Engineer: The target is the phosphonate C-P lyase system protein PhnH from Macrococcus, possibly one domain of it: MYVHEMTRMFRQVMDAMSKPGVINETDGISHRTSYSDAMYLLLQTLLDNEVSFHLLNGSQSDVDEINLLLNSKVSDIASADYIVMKQHELVDVRRLSDSKKGTYIDPEISATWIIEVESFTAGENYLLKGPGIKGDKVVVIPGVYELLNIRNQLCASFPLGVDLIFVTDKEVMCIPRTTVVKEVN

The starting minibinder is: MKFGFKNKEMFKRAIDIVSDEDLEDVVEAFKKYFKNASKAFDDENSDEAYEESAKFLRELVEERKKR

A model of the two together, with the target as the first chain:
Amino acid sequence: MYVHEMTRMFRQVMDAMSKPGVINETDGISHRTSYSDAMYLLLQTLLDNEVSFHLLNGSQSDVDEINLLLNSKVSDIASADYIVMKQHELVDVRRLSDSKKGTYIDPEISATWIIEVESFTAGENYLLKGPGIKGDKVVVIPGVYELLNIRNQLCASFPLGVDLIFVTDKEVMCIPRTTVVKEVN
Amino acid sequence: MKFGFKNKEMFKRAIDIVSDEDLEDVVEAFKKYFKNASKAFDDENSDEAYEESAKFLRELVEERKKR
Repeated sequence: MYVHEMTRMFRQVMDAMSKPGVINETDGISHRTSYSDAMYLLLQTLLDNEVSFHLLNGSQSDVDEINLLLNSKVSDIASADYIVMKQHELVDVRRLSDSKKGTYIDPEISATWIIEVESFTAGENYLLKGPGIKGDKVVVIPGVYELLNIRNQLCASFPLGVDLIFVTDKEVMCIPRTTVVKEVN
Repeated sequence: MKFGFKNKEMFKRAIDIVSDEDLEDVVEAFKKYFKNASKAFDDENSDEAYEESAKFLRELVEERKKR
């Protein structure tokens, strides 16, 4: 049990949600999984038996790894509290349009996307604007153009939407539903 | 009217697992998030959204203290 590391991860995620686009370094942990330190710590922090997850385009062995280690409920994409995406599984993201996005009465009953990416130093540029951003901010994220277009569709009618946590092997960065996101060249 | 980051289970899990030593700091981080996120609403709805979220957080903390 990594109680102190999990506590810091909660604070790092909340800070990143409050300051969209800010990149926070995560703790290293000792573990025996196919996931990076940051990804596993994040999953251990957020997943338990009270929530459900869907591993997008994942193998059954990858699903079983999360289920056995973290005791979280497996569900289809339309019912999942968390949609987990490993970097190599980002090639077909069209099913993300089926994500829970809440209702006007219960907007918090919505999916959170956990998205593994290679780095925040290479890839396409996106302009972020909204709460927690002074003026605007440019972030760099590889391989997520279609994913962010689908996110923008899901988030079009506030307070409905989904919230995004991007993770590398050592870093987290967030884009909540309240952030205006557009590609820049 | 609620904020969008996560269903209530994430906040419940955080309050359940953090140490007594860290509880106040975690609570302040959540309040800061709610305050910033409430700015997505107009002024009247912003205050209501914040107060609703702050009440939810206070209830979680009080529930923890009974353990």

Analyst: All structures and binding effects discussed here are predicted by computation rather than measured in a laboratory.

Engineer: The first candidate carries R13Y. What happens?

Analyst: It is predicted to weaken binding greatly. R13, in the binder's first helix, lies against target F10, T45, L46 and D48, hydrogen-bonds to the backbone of Q44 and T45, and forms a salt bridge with D48. The tyrosine candidate has no reliable placement on the target, so its contacts are unknown. A rigid, neutral ring probably cannot replace arginine's reach, charge and hydrogen-bond donors.

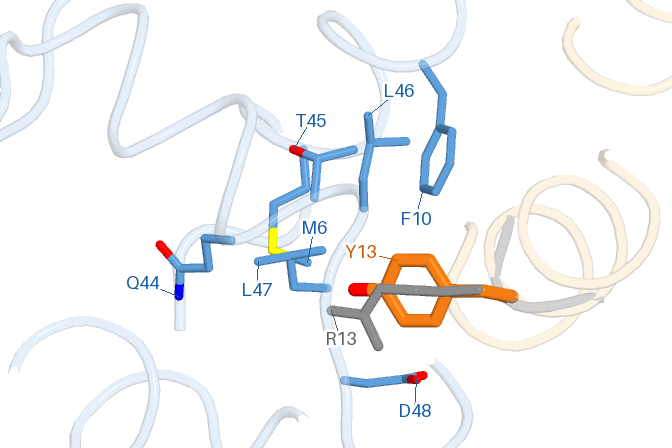
R13Y, laid onto the earlier design's pose, near target F10, Q44, T45, L46 and D48, with the old side chain gray, the new one orange and target residues blue. Throughout, dashed lines are the polar contacts of just the one model drawn; the text counts only contacts that most of the models share.

Engineer: What about A14N, next door on the binder?

Analyst: Predicted affinity decreases sharply. In the parent sequence, the methyl group of A14 rests on target F10. With asparagine, the complex cannot be modelled with confidence. The likely difficulty is fitting a larger, polar amide against an aromatic ring, where it would have few hydrogen-bond partners.

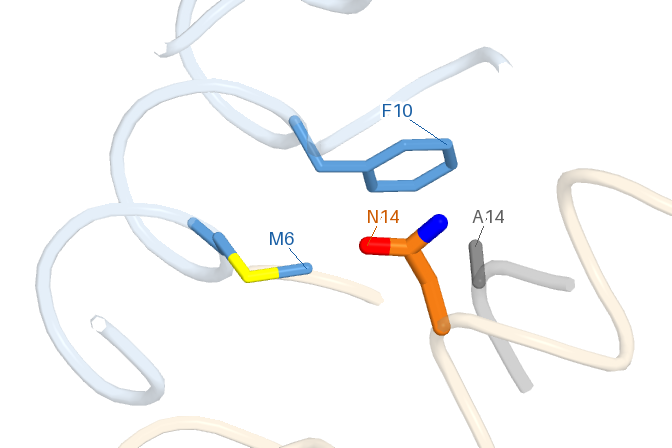
A14N with target M6 and F10.

Engineer: How does K32Q fare?

Analyst: Predicted affinity is essentially unchanged, so the parent sequence stays. K32, in the binder's second helix, puts a positive charge near target K19. Glutamine removes that pairing of like charges and only grazes target S18. Neutralizing the position apparently achieves little.

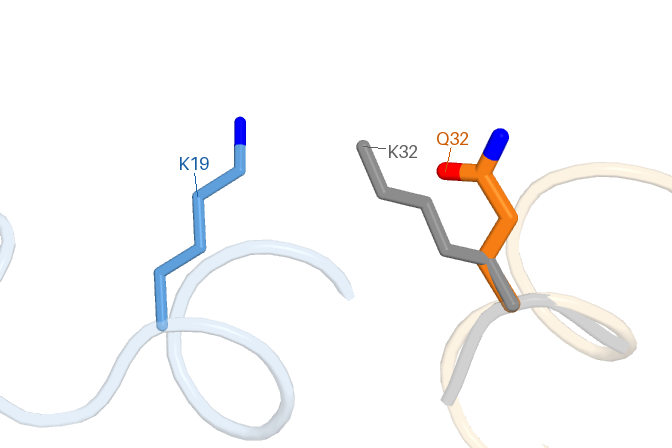
K32Q with target K19.

Engineer: And V18Y?

Analyst: This substitution is predicted to destabilize the complex severely. Binder V18 sits in the loop between the helices and touches target T7. No dependable binding arrangement emerges for tyrosine. Its ring may be too large for a space that suits compact valine, or it may disturb the loop.

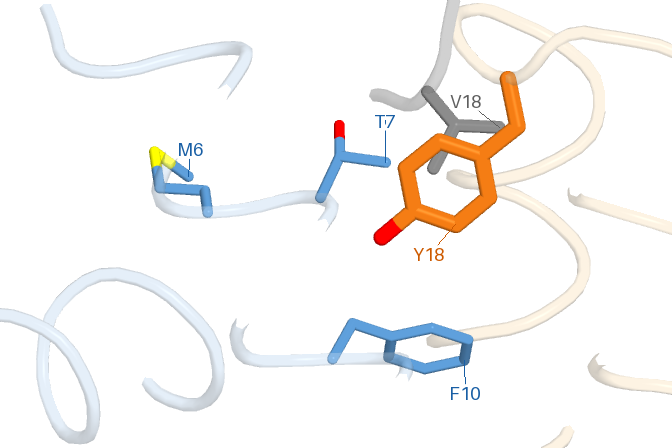
V18Y with target M6, T7 and F10.

Engineer: What does Y33E do?

Analyst: It leaves predicted binding about where it was, and is not carried forward. Y33, in the binder's second helix, lies across target M14, M17 and S18. Glutamate keeps only the contact with M17, and binder F11 also loses touch with target M14. Trading an aromatic ring for a charge beside methionines looks costly, and the contacts do not explain why it is tolerated.

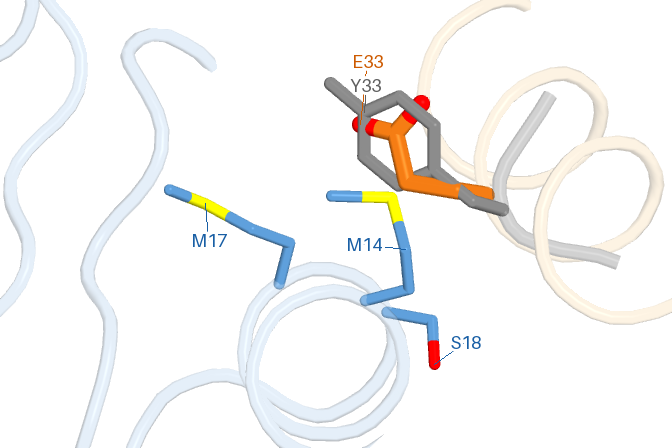
Y33E with target M14, M17 and S18.

Engineer: The next candidate has K32E. How does it compare?

Analyst: It is predicted to strengthen binding, and becomes the parent sequence. Like glutamine, glutamate removes the positive charge near target K19 and just brushes S18. Elsewhere, binder N36 gains a contact with target G132. Since the neutral glutamine makes no real difference, the negative charge may be what helps, perhaps through longer-range attraction to K19. No salt bridge appears, however.

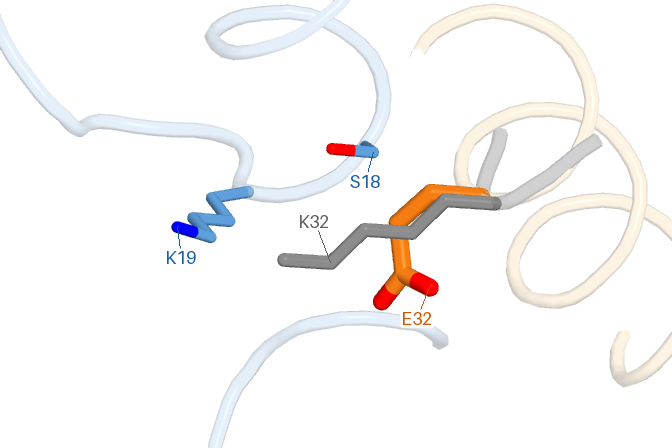
K32E with target S18 and K19.

Engineer: With E32 in place, what is the effect of A29G?

Analyst: Predicted affinity decreases. A29, in the binder's second helix, makes only light contact with target M14. Glycine has no persistent contact with the target, and binder N36 loses its contact with target G132. Glycine also makes helices more flexible, so the cost may come from a less steady helix as well as the missing methyl group.

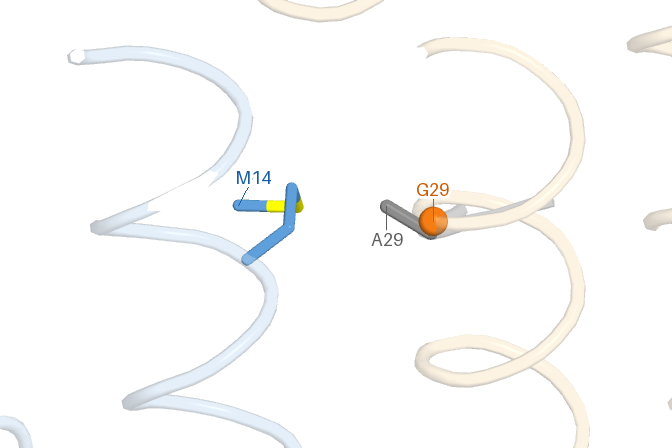
A29G with target M14.

Engineer: What comes of D22E?

Analyst: A large decrease in predicted affinity. D22, early in the binder's second helix, sits against target T7, whereas the glutamate candidate cannot be positioned reliably. The charge is the same, which points to the extra methylene group. A longer side chain may fit poorly here, showing that a conservative substitution need not be a harmless one.

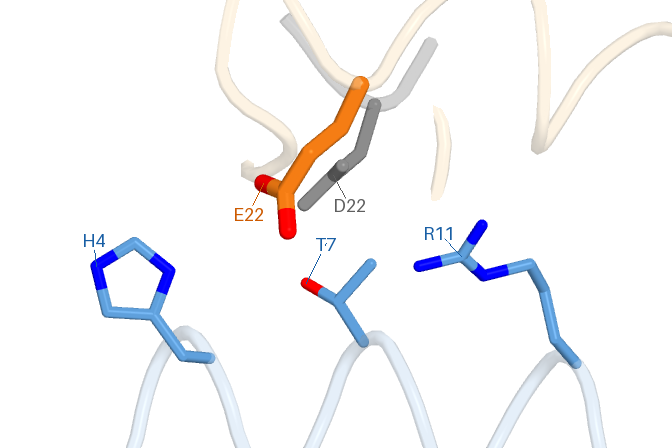
D22E with target H4, T7 and R11.

Engineer: How about F30R?

Analyst: The complex is predicted to be strongly destabilized. F30, in the binder's second helix, presses on target M14, a favorable pairing of an aromatic ring with methionine. With arginine, the binding arrangement becomes uncertain. It plausibly forces a charge into a nonpolar patch, and may also upset packing between the binder's own helices.

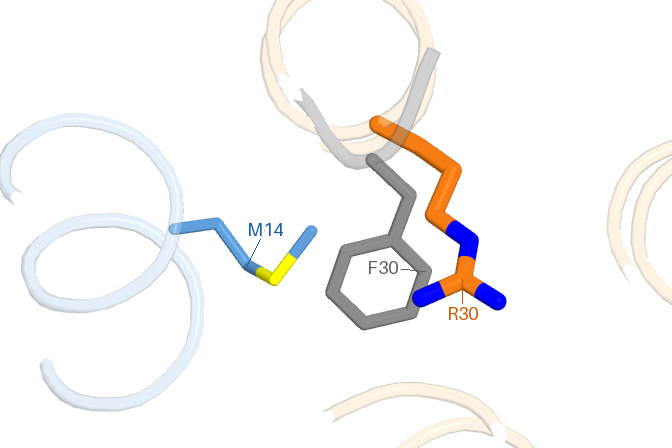
F30R with target M14.

Engineer: Returning to binder position 13, what does R13D give?

Analyst: It is predicted to weaken binding drastically, again with no trustworthy placement. Aspartate is short, cannot donate arginine's hydrogen bonds to the backbone of target Q44 and T45, and would bring a negative charge toward target D48. Tyrosine also fares badly without that charge, so the shared cause is probably the loss of arginine's interactions.

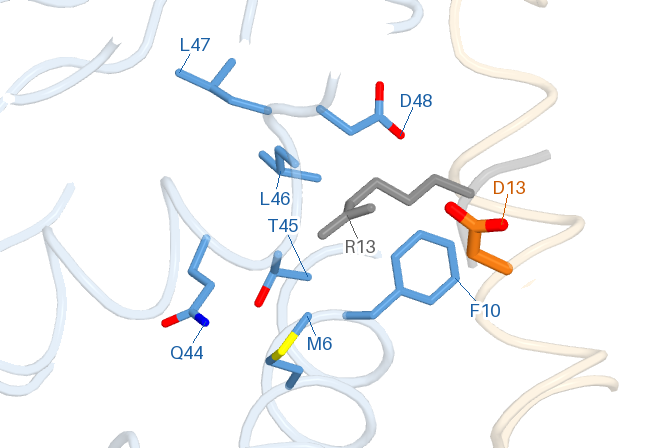
R13D with target F10, Q44, T45, L46 and D48.

Engineer: What happens with N36V?

Analyst: Predicted affinity increases substantially, and this candidate becomes the parent sequence, keeping E32. N36, in the binder's second helix, touches target S18 and G132 and hydrogen-bonds to the backbone of S18. Valine gives up that bond and the G132 contact, and nestles against S18 and P131. Meanwhile, binder Y33 exchanges its packing against S18 for a hydrogen bond to that residue involving the backbone.

The likely benefit is a nonpolar side chain against the proline ring, with S18 still finding a polar partner. Losing a hydrogen bond can be worthwhile when the replacement fits the surface better.

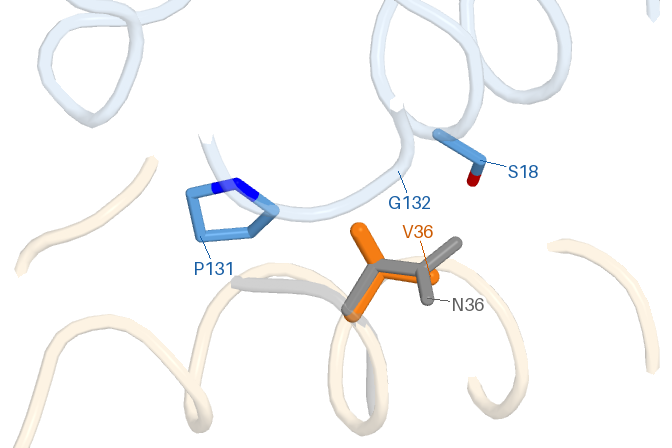
N36V with target S18, P131 and G132.

Engineer: And K6S on that background?

Analyst: It is predicted to stabilize the complex and is carried forward. In the parent sequence, K6 lies in the binder's N-terminal loop and contacts target M17. Serine instead sits against target D81 and Y82, hydrogen-bonding to the backbone of D81 and to T112, while its own backbone pairs with that of target S110. The small side chain seems to let the loop settle where short-range hydrogen bonds can form.

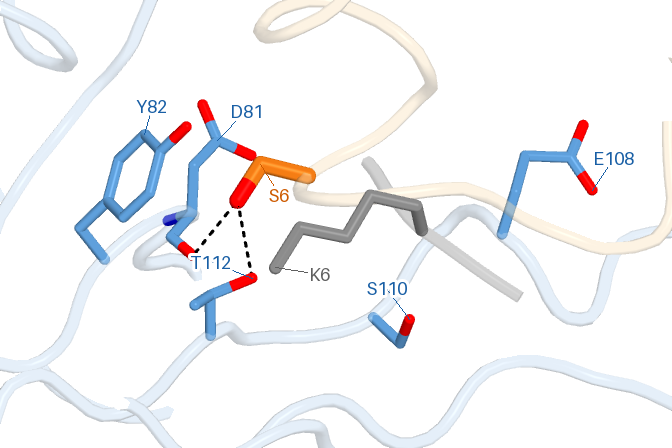
K6S, with the old binder laid onto the new pose, near target D81, Y82, E108, S110 and T112.

Engineer: What does D25E change?

Analyst: Predicted affinity holds roughly steady, and the parent sequence keeps aspartate. In the binder's second helix, either residue lies against target R11 and forms a salt bridge with it. Unlike position 22, this site accommodates the extra length, perhaps because the flexible arginine can meet either carboxylate.

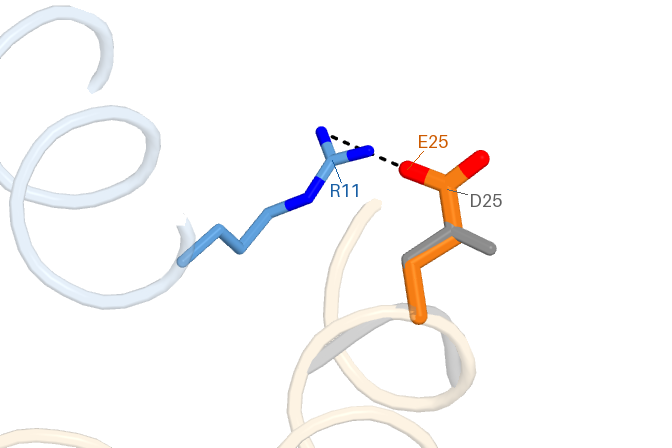
D25E with target R11.

Engineer: How does the A40P candidate do?

Analyst: It is predicted to weaken binding. A40, at the end of the binder's second helix, contacts target F158 and T178. Proline retains both and adds target P131, so the contacts alone do not explain the decline. Proline lacks a backbone amide hydrogen and restricts the chain's shape, so it may distort the end of the helix.

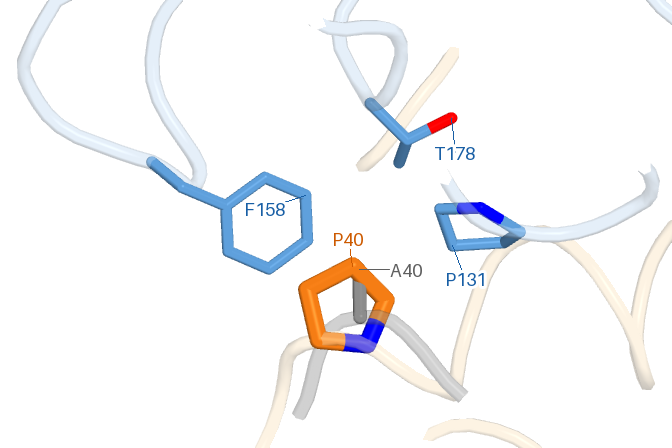
A40P with target P131, F158 and T178.

Engineer: And D22T?

Analyst: There is no appreciable change in predicted affinity, so D22 stays. Threonine rests on target T7, as aspartate does. Set beside the glutamate result, this suggests that binder position 22 needs a short side chain more than a negative charge.

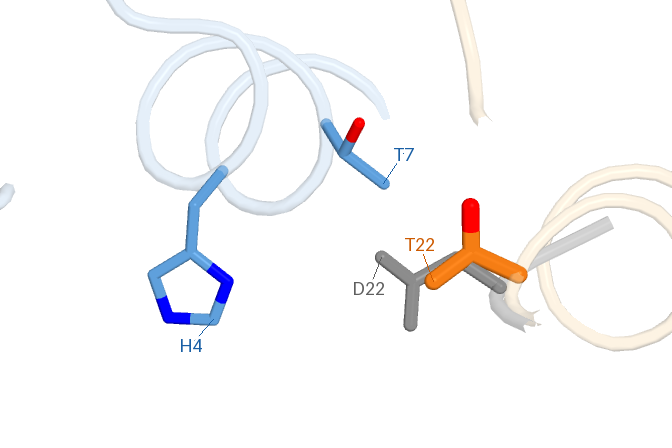
D22T with target H4 and T7.

Engineer: Which design comes out best overall?

Analyst: The one carrying K6S/K32E/N36V. It has a confidently modelled interface and is predicted to bind much more strongly than the starting design. Its sequence is: MKFGFSNKEMFKRAIDIVSDEDLEDVVEAFKEYFKVASKAFDDENSDEAYEESAKFLRELVEERKKR

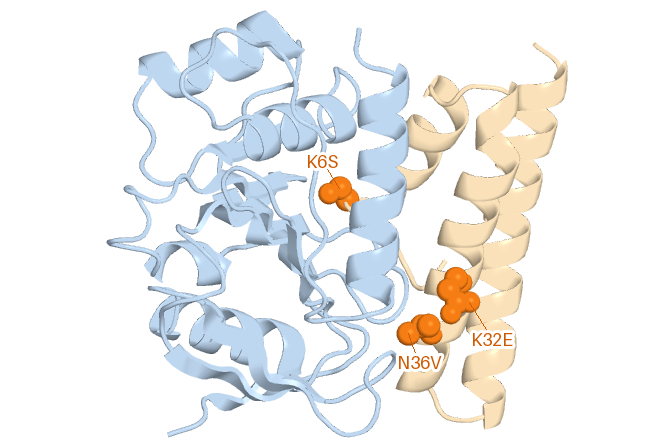
The whole final complex, with the target pale blue, the binder pale orange and the side chains that differ from the start as orange spheres.

Engineer: So what does this target want from a binder?

Analyst: The predictions favor nonpolar cover for the target's helical face around F10 and M14, with a small residue at binder position 14 and a hydrophobic one at 30. Binder F5, M10, F11 and I17 also cover this face, though no candidate varies them. Beside it, arginine is favored at 13, reaching target D48 and the backbone of Q44 and T45. Near target T7, compact side chains are preferred: valine at 18, and aspartate or threonine at 22.

Around that core, the predictions favor valine at 36 against target S18 and P131, serine at 6 for hydrogen bonds around target D81, S110 and T112, and glutamate at 32 near target K19. Either acidic residue at 25 pairs with target R11, and position 33 accepts tyrosine or glutamate.

They disfavor replacing binder R13 with tyrosine or aspartate, enlarging the side chains at 14, 18 or 22, putting a positive charge at 30, and introducing glycine at 29 or proline at 40 in the second helix.